The starting design is a nanobody, a single antibody domain with three binding loops (CDR1, CDR2 and CDR3), and it has no well-defined modelled position on its target, a DUF3775 domain-containing protein from Tateyamaria. All structures and binding outcomes here come from prediction, not from measurement.

Target: MELEIERAVVAQVVLMGRELERAEAELRGLIDRLDTDEQAELIAIMWVGRGAFEPDDWNEALHTAESEATTPCADYLLGTPHFTDHLEAGMEALGLPLGDDEDALLR

Starting nanobody: QVQLVESGGGLVQPGRSLRLSCAASGYIYSGDPMAWYRQAPGKQRELVASITSRGSTNYADSVKGRFTISRDNGKNTVYLQMNSLKPEDTAVYYCNVNEGPYWGQGTQVTVSS

Here is the predicted structure of the unmutated complex.
């Protein structure tokens, strides 16, 4: 499966989201600079990770996120409890686990 | 940025039924999970039932078989059908969207003979 958003960018969102006290403004800036396709993918990945959609229903999840794109992505994502855990679980469920990408960012 | 309006509560006798509704508006997605919580006097707010956008449900043990959660994705509305009501179900009922921090005023359910 191929995403428009880079795995490394999703990993960066996860790591910064776990340090919001320090990194919130920087994370919001990162998310705001993503293309609308990438923002929709972030939202759909999170929904898969929380179990709102099965991984096999990816196209439905992505279409839903795209059709409702009038909601500011950063506000929605950062306002969702446990969004970093959901993003990690979603990437794993889609066959794109973030472990190596997160390790690379921490070095 | 999310507004929640609960309705349908009331005073009923044990064994009767009520149907609660909650209208959600603002920054919400049809992919958001929805839920009902309740809070009795002197107790913490507790999860009663939840439902995903695809209709998968979860219930507190104390209400299984008696309560049914449902949703209308086209209206961003969640319902709670409460059958075989007991005095222990007396509480203010609140709906919730996206497991978020926004709450409405709730709707009072009182089950008393």
């Amino acid at each position: 499966m191929e995403l428009e958003i880079e795995r490394a960018v999703v990993a960066q969102v996860v790591l910064m989201g776990r340090e919001l006290e320090r990194a919130e403004a920087e994370l919001r800036g990162l998310i705001d600079r993503l293309d609308t396709d990438e923002q929709a993918e972030l939202i759909a990945i999170m929904w898969v990770g929380r179990g709102a959609f099965e991984p096999d229903d990816w196209n439905e999840a992505l279409h839903t996120a795209e059709s409702e794109a009038t909601t500011p992505c950063a506000d929605y994502l950062l306002g969702t409890p446990h969004f970093t855990d959901h993003l990690e679980a979603g990437m794993e469920a889609l066959g794109l686990p973030l472990g190596d990408d997160e390790d690379a960012l921490l070095r | 940025q999310v507004q929640l309006v609960e309705s349908g509560g009331g005073l009923v006798q044990p064994g009767r039924s009520l149907r609660l509704s909650c209208a959600a508006s603002g920054y919400i997605y049809s992919g958001d999970p929805m839920a009902w919580y309740r809070q009795a006097p002197g107790k913490q707010r507790e999860l009663v039932a939840s439902i995903t956008s695809r209709g998968s449900t979860n219930y507190a043990d104390s209400v299984k078989g008696r309560f049914t959660i449902s949703r209308d994705n086209g209206k961003n509305t969640v319902y709670l059908q409460m059958n075989s009501l007991k005095p222990e179900d007396t509480a203010v009922y609140y709906c919730n969207v996206n497991e978020g921090p926004y709450w409405g005023q709730g709707t009072q359910v009182t089950v008393s003979s």

Numbering runs sequentially along each chain, not by an antibody scheme. Mutations are always in the binder, and each candidate is built from and compared with the reference, the best design so far.

The first candidate carries Y29->S and G31->A in CDR1 and P101->A in CDR3, none of which has established contacts yet. With these in place, the binder is predicted to bind far better, and it becomes the reference. S29 hydrogen-bonds to target E68 and rests on target Y76, while A101 meets target P81. A31 lies against target W47, its backbone hydrogen-bonded to target R50. Alanine may steady the loop where glycine leaves it flexible, though the three mutations share the credit.

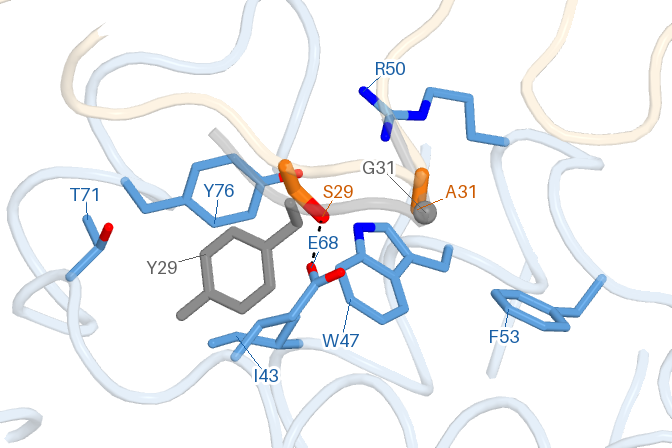
Y29->S and G31->A near target W47, R50, E68 and Y76, with old side chains gray, new ones orange and target residues blue. Only one of the repeated predictions is pictured each time, with dashes for its possible hydrogen bonds; some don't hold up in repeat predictions, and the text doesn't count them.

Next come S29->P, S30->N and, in CDR3, E99->D. Both serines hydrogen-bond to target E68, and E99 forms a salt bridge with target R50 and a hydrogen bond to target H86. This candidate likely ranks below the reference in predicted binding. P29 keeps only target Y76, N30 grazes E68, and D99 lies on target P81. Binder Y27 also shifts onto E68. Losing the hydrogen bonds to that carboxylate is a plausible cost.

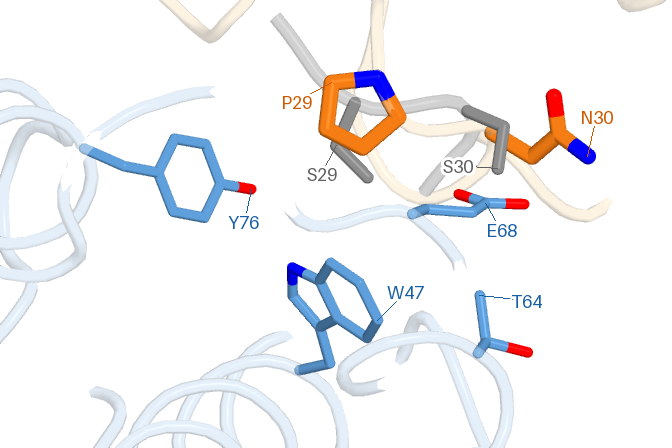
S29->P and S30->N beside target W47, T64, E68 and Y76.

S29->L, S30->H and D32->Y replace the same serines and a CDR1 aspartate that pairs with target R50 and hydrogen-bonds to target Y76. The variant is predicted to bind far worse, with no reliable placement on the target. Two hydroxyls and a negative charge vanish together, probably stripping the loop of its polar anchors.

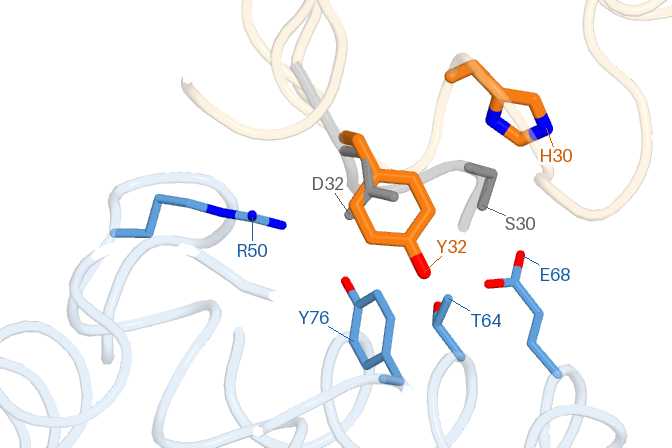
D32->Y and S30->H overlaid on the reference pose, near target R50, T64, E68 and Y76.

Y27->Q changes a CDR1 ring lying across target T71, P72 and D75, while A31->I enlarges the side chain against target W47. With both in place, modelled binding is far weaker and the pose becomes uncertain. Branched isoleucine may crowd the tryptophan, although the missing ring could also matter.

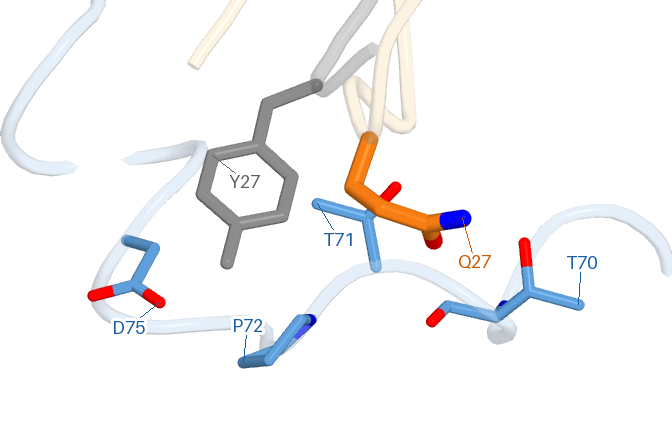
Y27->Q overlaid on the reference pose, beside target T70, T71, P72 and D75.

The next candidate combines S29->F, A31->V and A101->Q, at positions touching target E68 and Y76, W47 and R50, and P81, respectively. It likely ranks alongside the reference in predicted binding and is not kept. F29 spreads over target I43, W47, E68, A69 and Y76, V31 reaches target F53, and Q101 meets target G79. The added packing may be offset by lost hydrogen bonds at 29 and 31 and by binder Y27 leaving its patch.

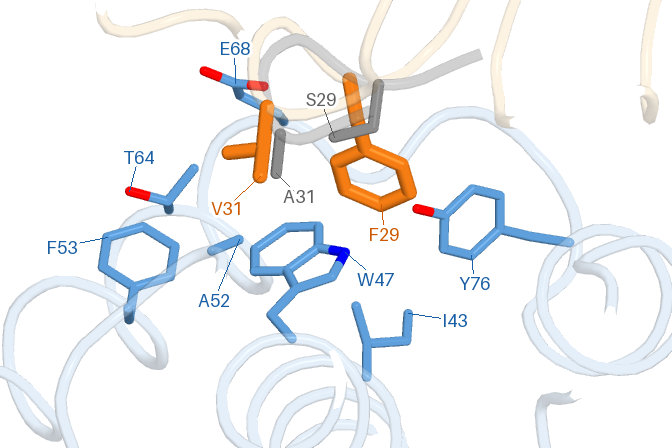
S29->F and A31->V among target I43, W47, F53, E68 and Y76.

S29->Y restores the original tyrosine in place of the serine bonded to target E68, and E99->A removes the carboxylate engaging target R50 and H86. The variant is predicted to bind better and becomes the reference. Y29 packs against target W47, E68, A69 and Y76, while A99 only brushes target P81. In CDR2, binder R54 gains a hydrogen bond to the backbone of target A52. A ring seems well suited to this partly aromatic surface, and the salt bridge from 99 appears dispensable.

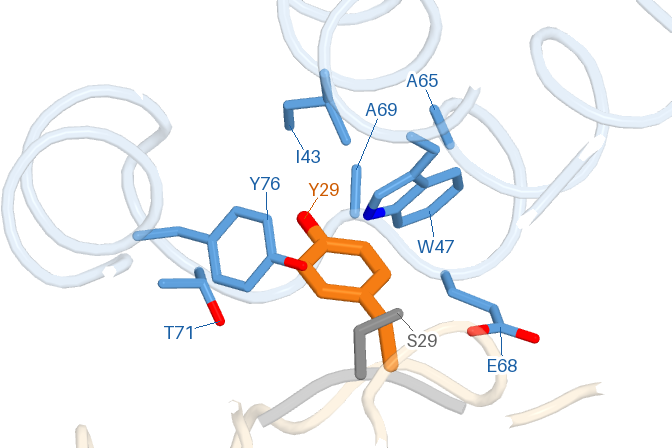
S29->Y among target I43, W47, E68, A69 and Y76.

Now consider D32->E, P33->Y and R54->K. D32 holds target R50 and Y76, and P33, also in CDR1, skims R50. R54 contacts target A52 and F53 and forms a salt bridge with target D57. With these mutations, the binder is expected to bind far worse, and it finds no settled pose. Both charges survive, so side-chain geometry may matter, or tyrosine may distort a loop that proline shapes.

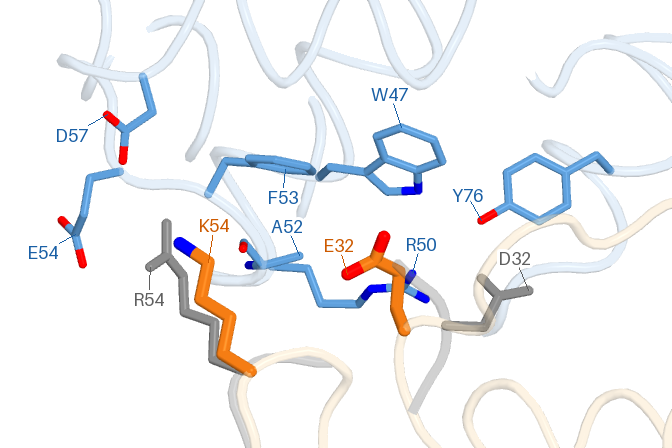
R54->K and D32->E overlaid on the reference pose, near target R50, A52, F53, D57 and Y76.

Y27->N, D32->F and S53->F alter the ring now on target T70 and T71, the partner of target R50, and a CDR2 serine at the edge of target A52. The candidate likely ranks far below the reference, lacking any dependable predicted pose. Phenylalanine can supply neither the salt bridge nor the hydrogen bond of D32, making it one suspect among three.

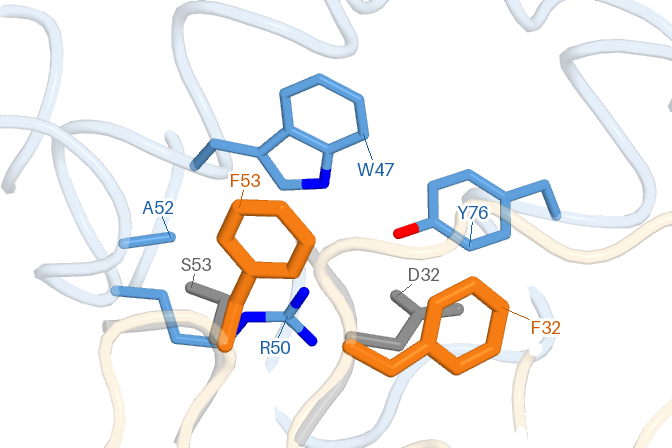
D32->F and S53->F overlaid on the reference pose, near target W47, R50, A52 and Y76.

A31->G removes the methyl group on target W47, and A101->Q lengthens a residue in faint contact with target G79 and P81. The variant is predicted to bind far worse and cannot be placed with confidence. Q101 has already appeared in a docked candidate, so glycine is the likelier cause, perhaps through lost packing and a looser backbone.

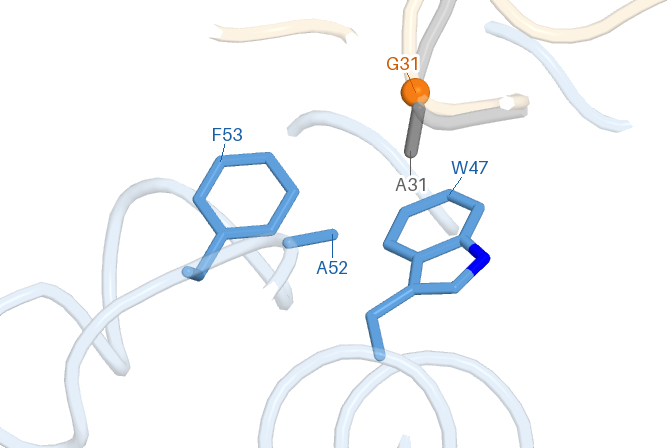
A31->G beside target W47, A52 and F53.

Y29->E, S30->K and A31->I rework the stretch that covers target W47 and Y76 and hydrogen-bonds to target E68 and R50. With these in place, predicted binding falls sharply and no clear pose remains. Glutamate would put a negative charge near E68, lysine lacks serine's short hydroxyl, and isoleucine again adds bulk at 31.

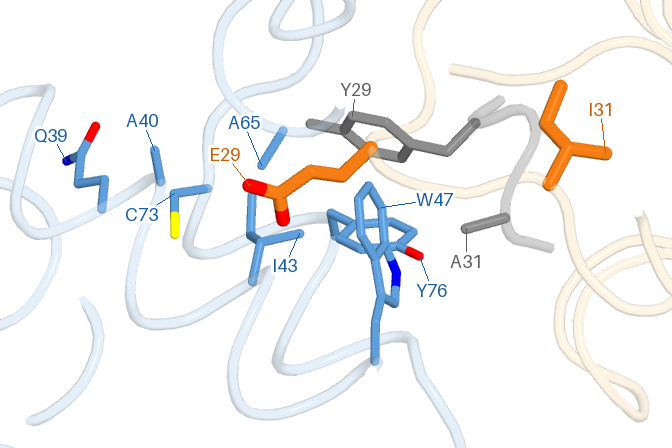
Y29->E and A31->I overlaid on the reference pose, near target I43, W47, A65 and Y76.

D32->V and R54->N change the residues paired with target R50 and D57, and A101->M changes the light contact with target G79 and P81. This candidate likely ranks far below the reference, its modelled position unresolved. Removing both salt bridges at once is a reasonable explanation.

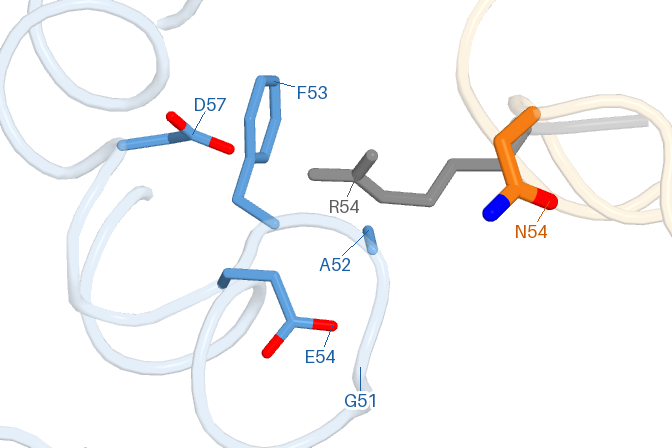
R54->N overlaid on the reference pose, beside target G51, A52, F53, E54 and D57.

Y29->L replaces the ring on target W47, E68, A69 and Y76, and A101->Q returns at the margin by target G79 and P81. The variant is predicted to bind worse. Q101 gains hydrogen bonds to the backbone of target D75 and Y76, but L29 hardly reaches E68, and binder S30 loses its backbone bond to that residue. Hydrophobicity alone apparently cannot stand in for a broad, flat ring.

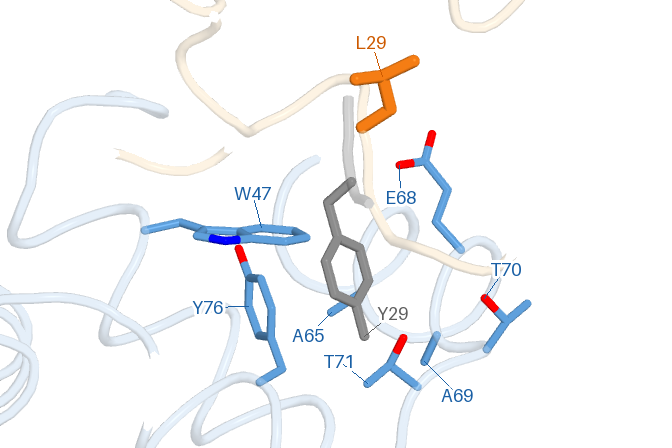
Y29->L near target W47, E68, A69 and Y76.

Y29->F takes the hydroxyl off that same ring, and P33->F enlarges the residue just touching target R50. With both in place, the binder is expected to bind far worse, and its placement is undetermined. F29 has docked before, whereas both candidates lacking P33 lose their pose, suggesting that the proline supports the loop or that a ring will not fit there.

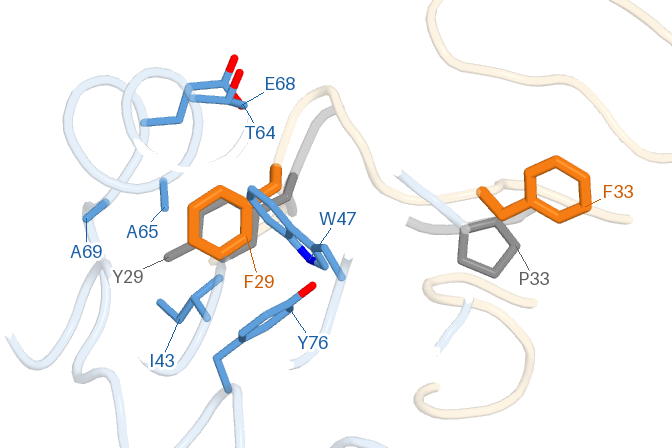
Y29->F and P33->F, with target I43, W47, E68, A69 and Y76 drawn.

Y29->R and S30->H exchange the ring against target W47 and Y76 and the serine that grips target E68 through both backbone and side chain. The candidate likely ranks far below the reference, with no convincing predicted pose. Arginine might pair with E68 in principle, but complementary charge seems not to replace this close fit.

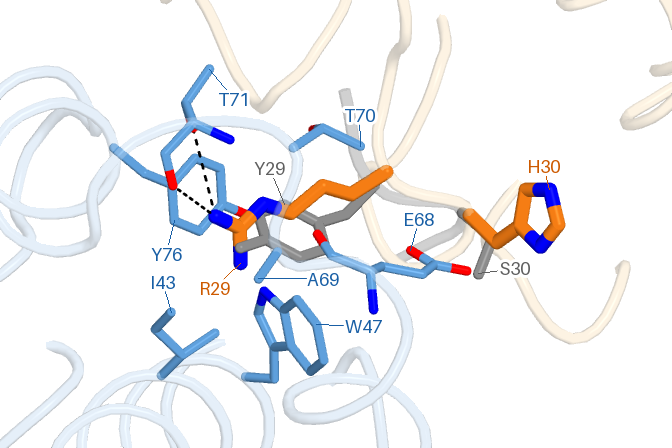
Y29->R and S30->H near target W47, E68, A69 and Y76.

Y27->W enlarges the ring on target T70 and T71, and A31->T adds a polar branch against target W47. The variant is predicted to bind far worse, although it still docks. W27 touches target T71 and D75, while T31 hydrogen-bonds to W47 and packs against target F53. The backbone bond from 31 to target R50 disappears, as it did with valine, so branching may displace the loop.

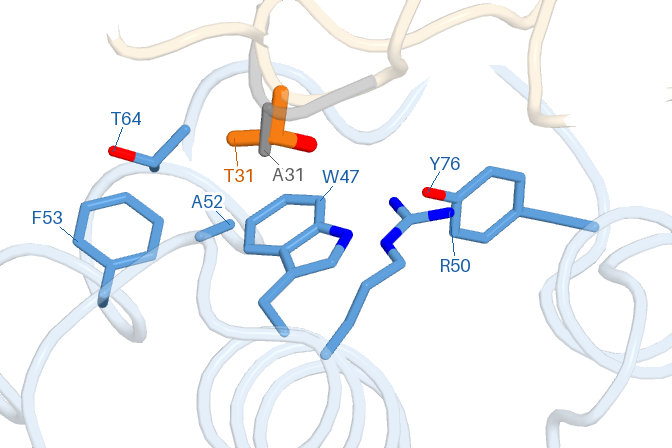
A31->T among target W47, R50, A52, F53 and Y76.

Y29->Q and A31->H change both residues resting on target W47, and N98->E changes a CDR3 asparagine hydrogen-bonded to target R50 and T80. With these in place, modelled binding is far poorer and no trustworthy pose emerges. Lost ring packing, crowding at 31 and disrupted bonds at 98 could each contribute.

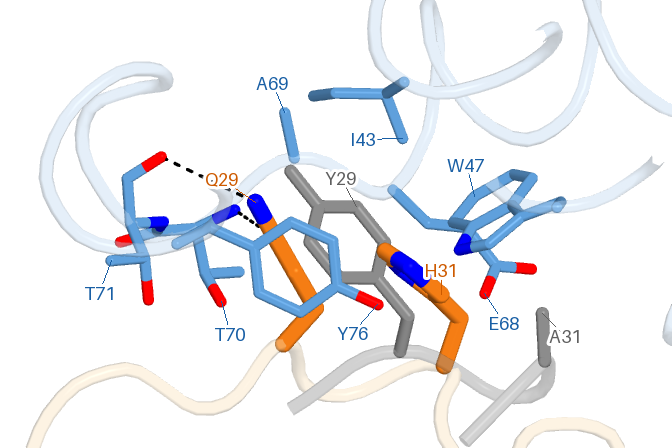
Y29->Q and A31->H near target I43, W47, E68 and Y76.

Y27->H, S53->A and A99->D affect the ring on target T70 and T71 and two slight contacts, with target A52 and P81. The candidate likely ranks above the reference in predicted binding and takes its place. H27 lies against target E68 and T70, A53 still skims A52, and D99 lightly touches target R50 and P81. Binder R54 loses its bond to A52. The smaller ring may fit better and the acid may favor nearby R50, but these contacts do not clearly explain the gain.

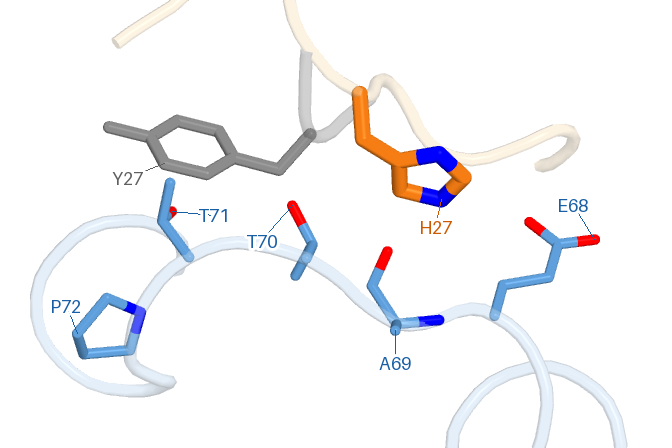
Y27->H beside target E68, A69, T70, T71 and P72.

H27->Y, Y29->F and A31->V change the residues on target E68 and T70, on W47, E68 and Y76, and on W47 and R50, respectively. The variant is predicted to bind far worse. Y27 only grazes T70, F29 packs much as tyrosine did, and V31 reaches target F53 but loses the backbone bond to R50. F29 and V31 were tolerated together earlier, so their effect may depend on the surrounding residues.

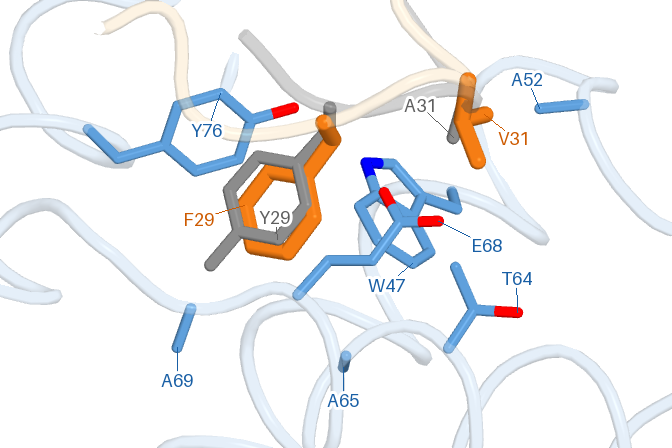
Y29->F and A31->V among target W47, A52, E68, A69 and Y76.

The best design overall is therefore the candidate that introduced H27, A53 and D99. It differs from the start by Y27->H, G31->A, S53->A, E99->D and P101->A and is predicted to bind far better, though its modelled interface is only moderately certain.

Final nanobody: QVQLVESGGGLVQPGRSLRLSCAASGHIYSADPMAWYRQAPGKQRELVASITARGSTNYADSVKGRFTISRDNGKNTVYLQMNSLKPEDTAVYYCNVNDGAYWGQGTQVTVSS

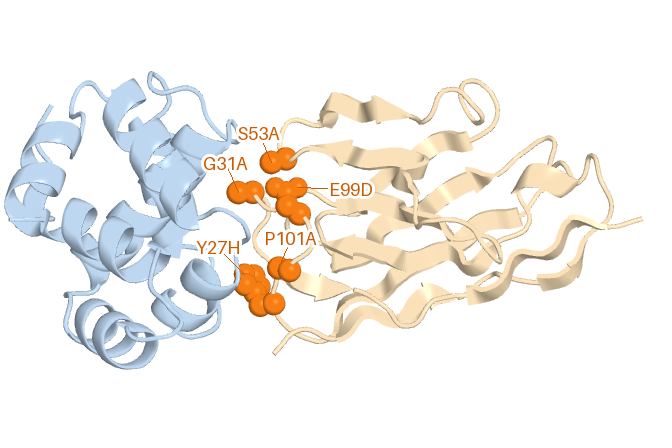
The final complex, with the target pale blue, the binder pale orange and side chains that differ from the start as orange spheres.

For this target, the predictions favor an interface carried mainly by CDR1. They favor histidine at 27 against target E68 and T70, tyrosine at 29 across target W47, E68 and Y76, and serine at 30 to hydrogen-bond with E68. Position 31 does best as alanine, small enough to rest on W47 while its backbone bonds to target R50. A short acid at 32 engages R50 and Y76. Outside CDR1, binder R54 bonds to the backbone of target G51 and pairs with target E54, and binder N98 hydrogen-bonds to target R50 and T80.

The predictions discourage glycine, branching or bulk at 31, charged or aliphatic replacements for Y29, larger residues at 30, rings in place of P33, and substitution of D32 or R54. Every candidate changes several residues at once, so these preferences remain inferences from combinations.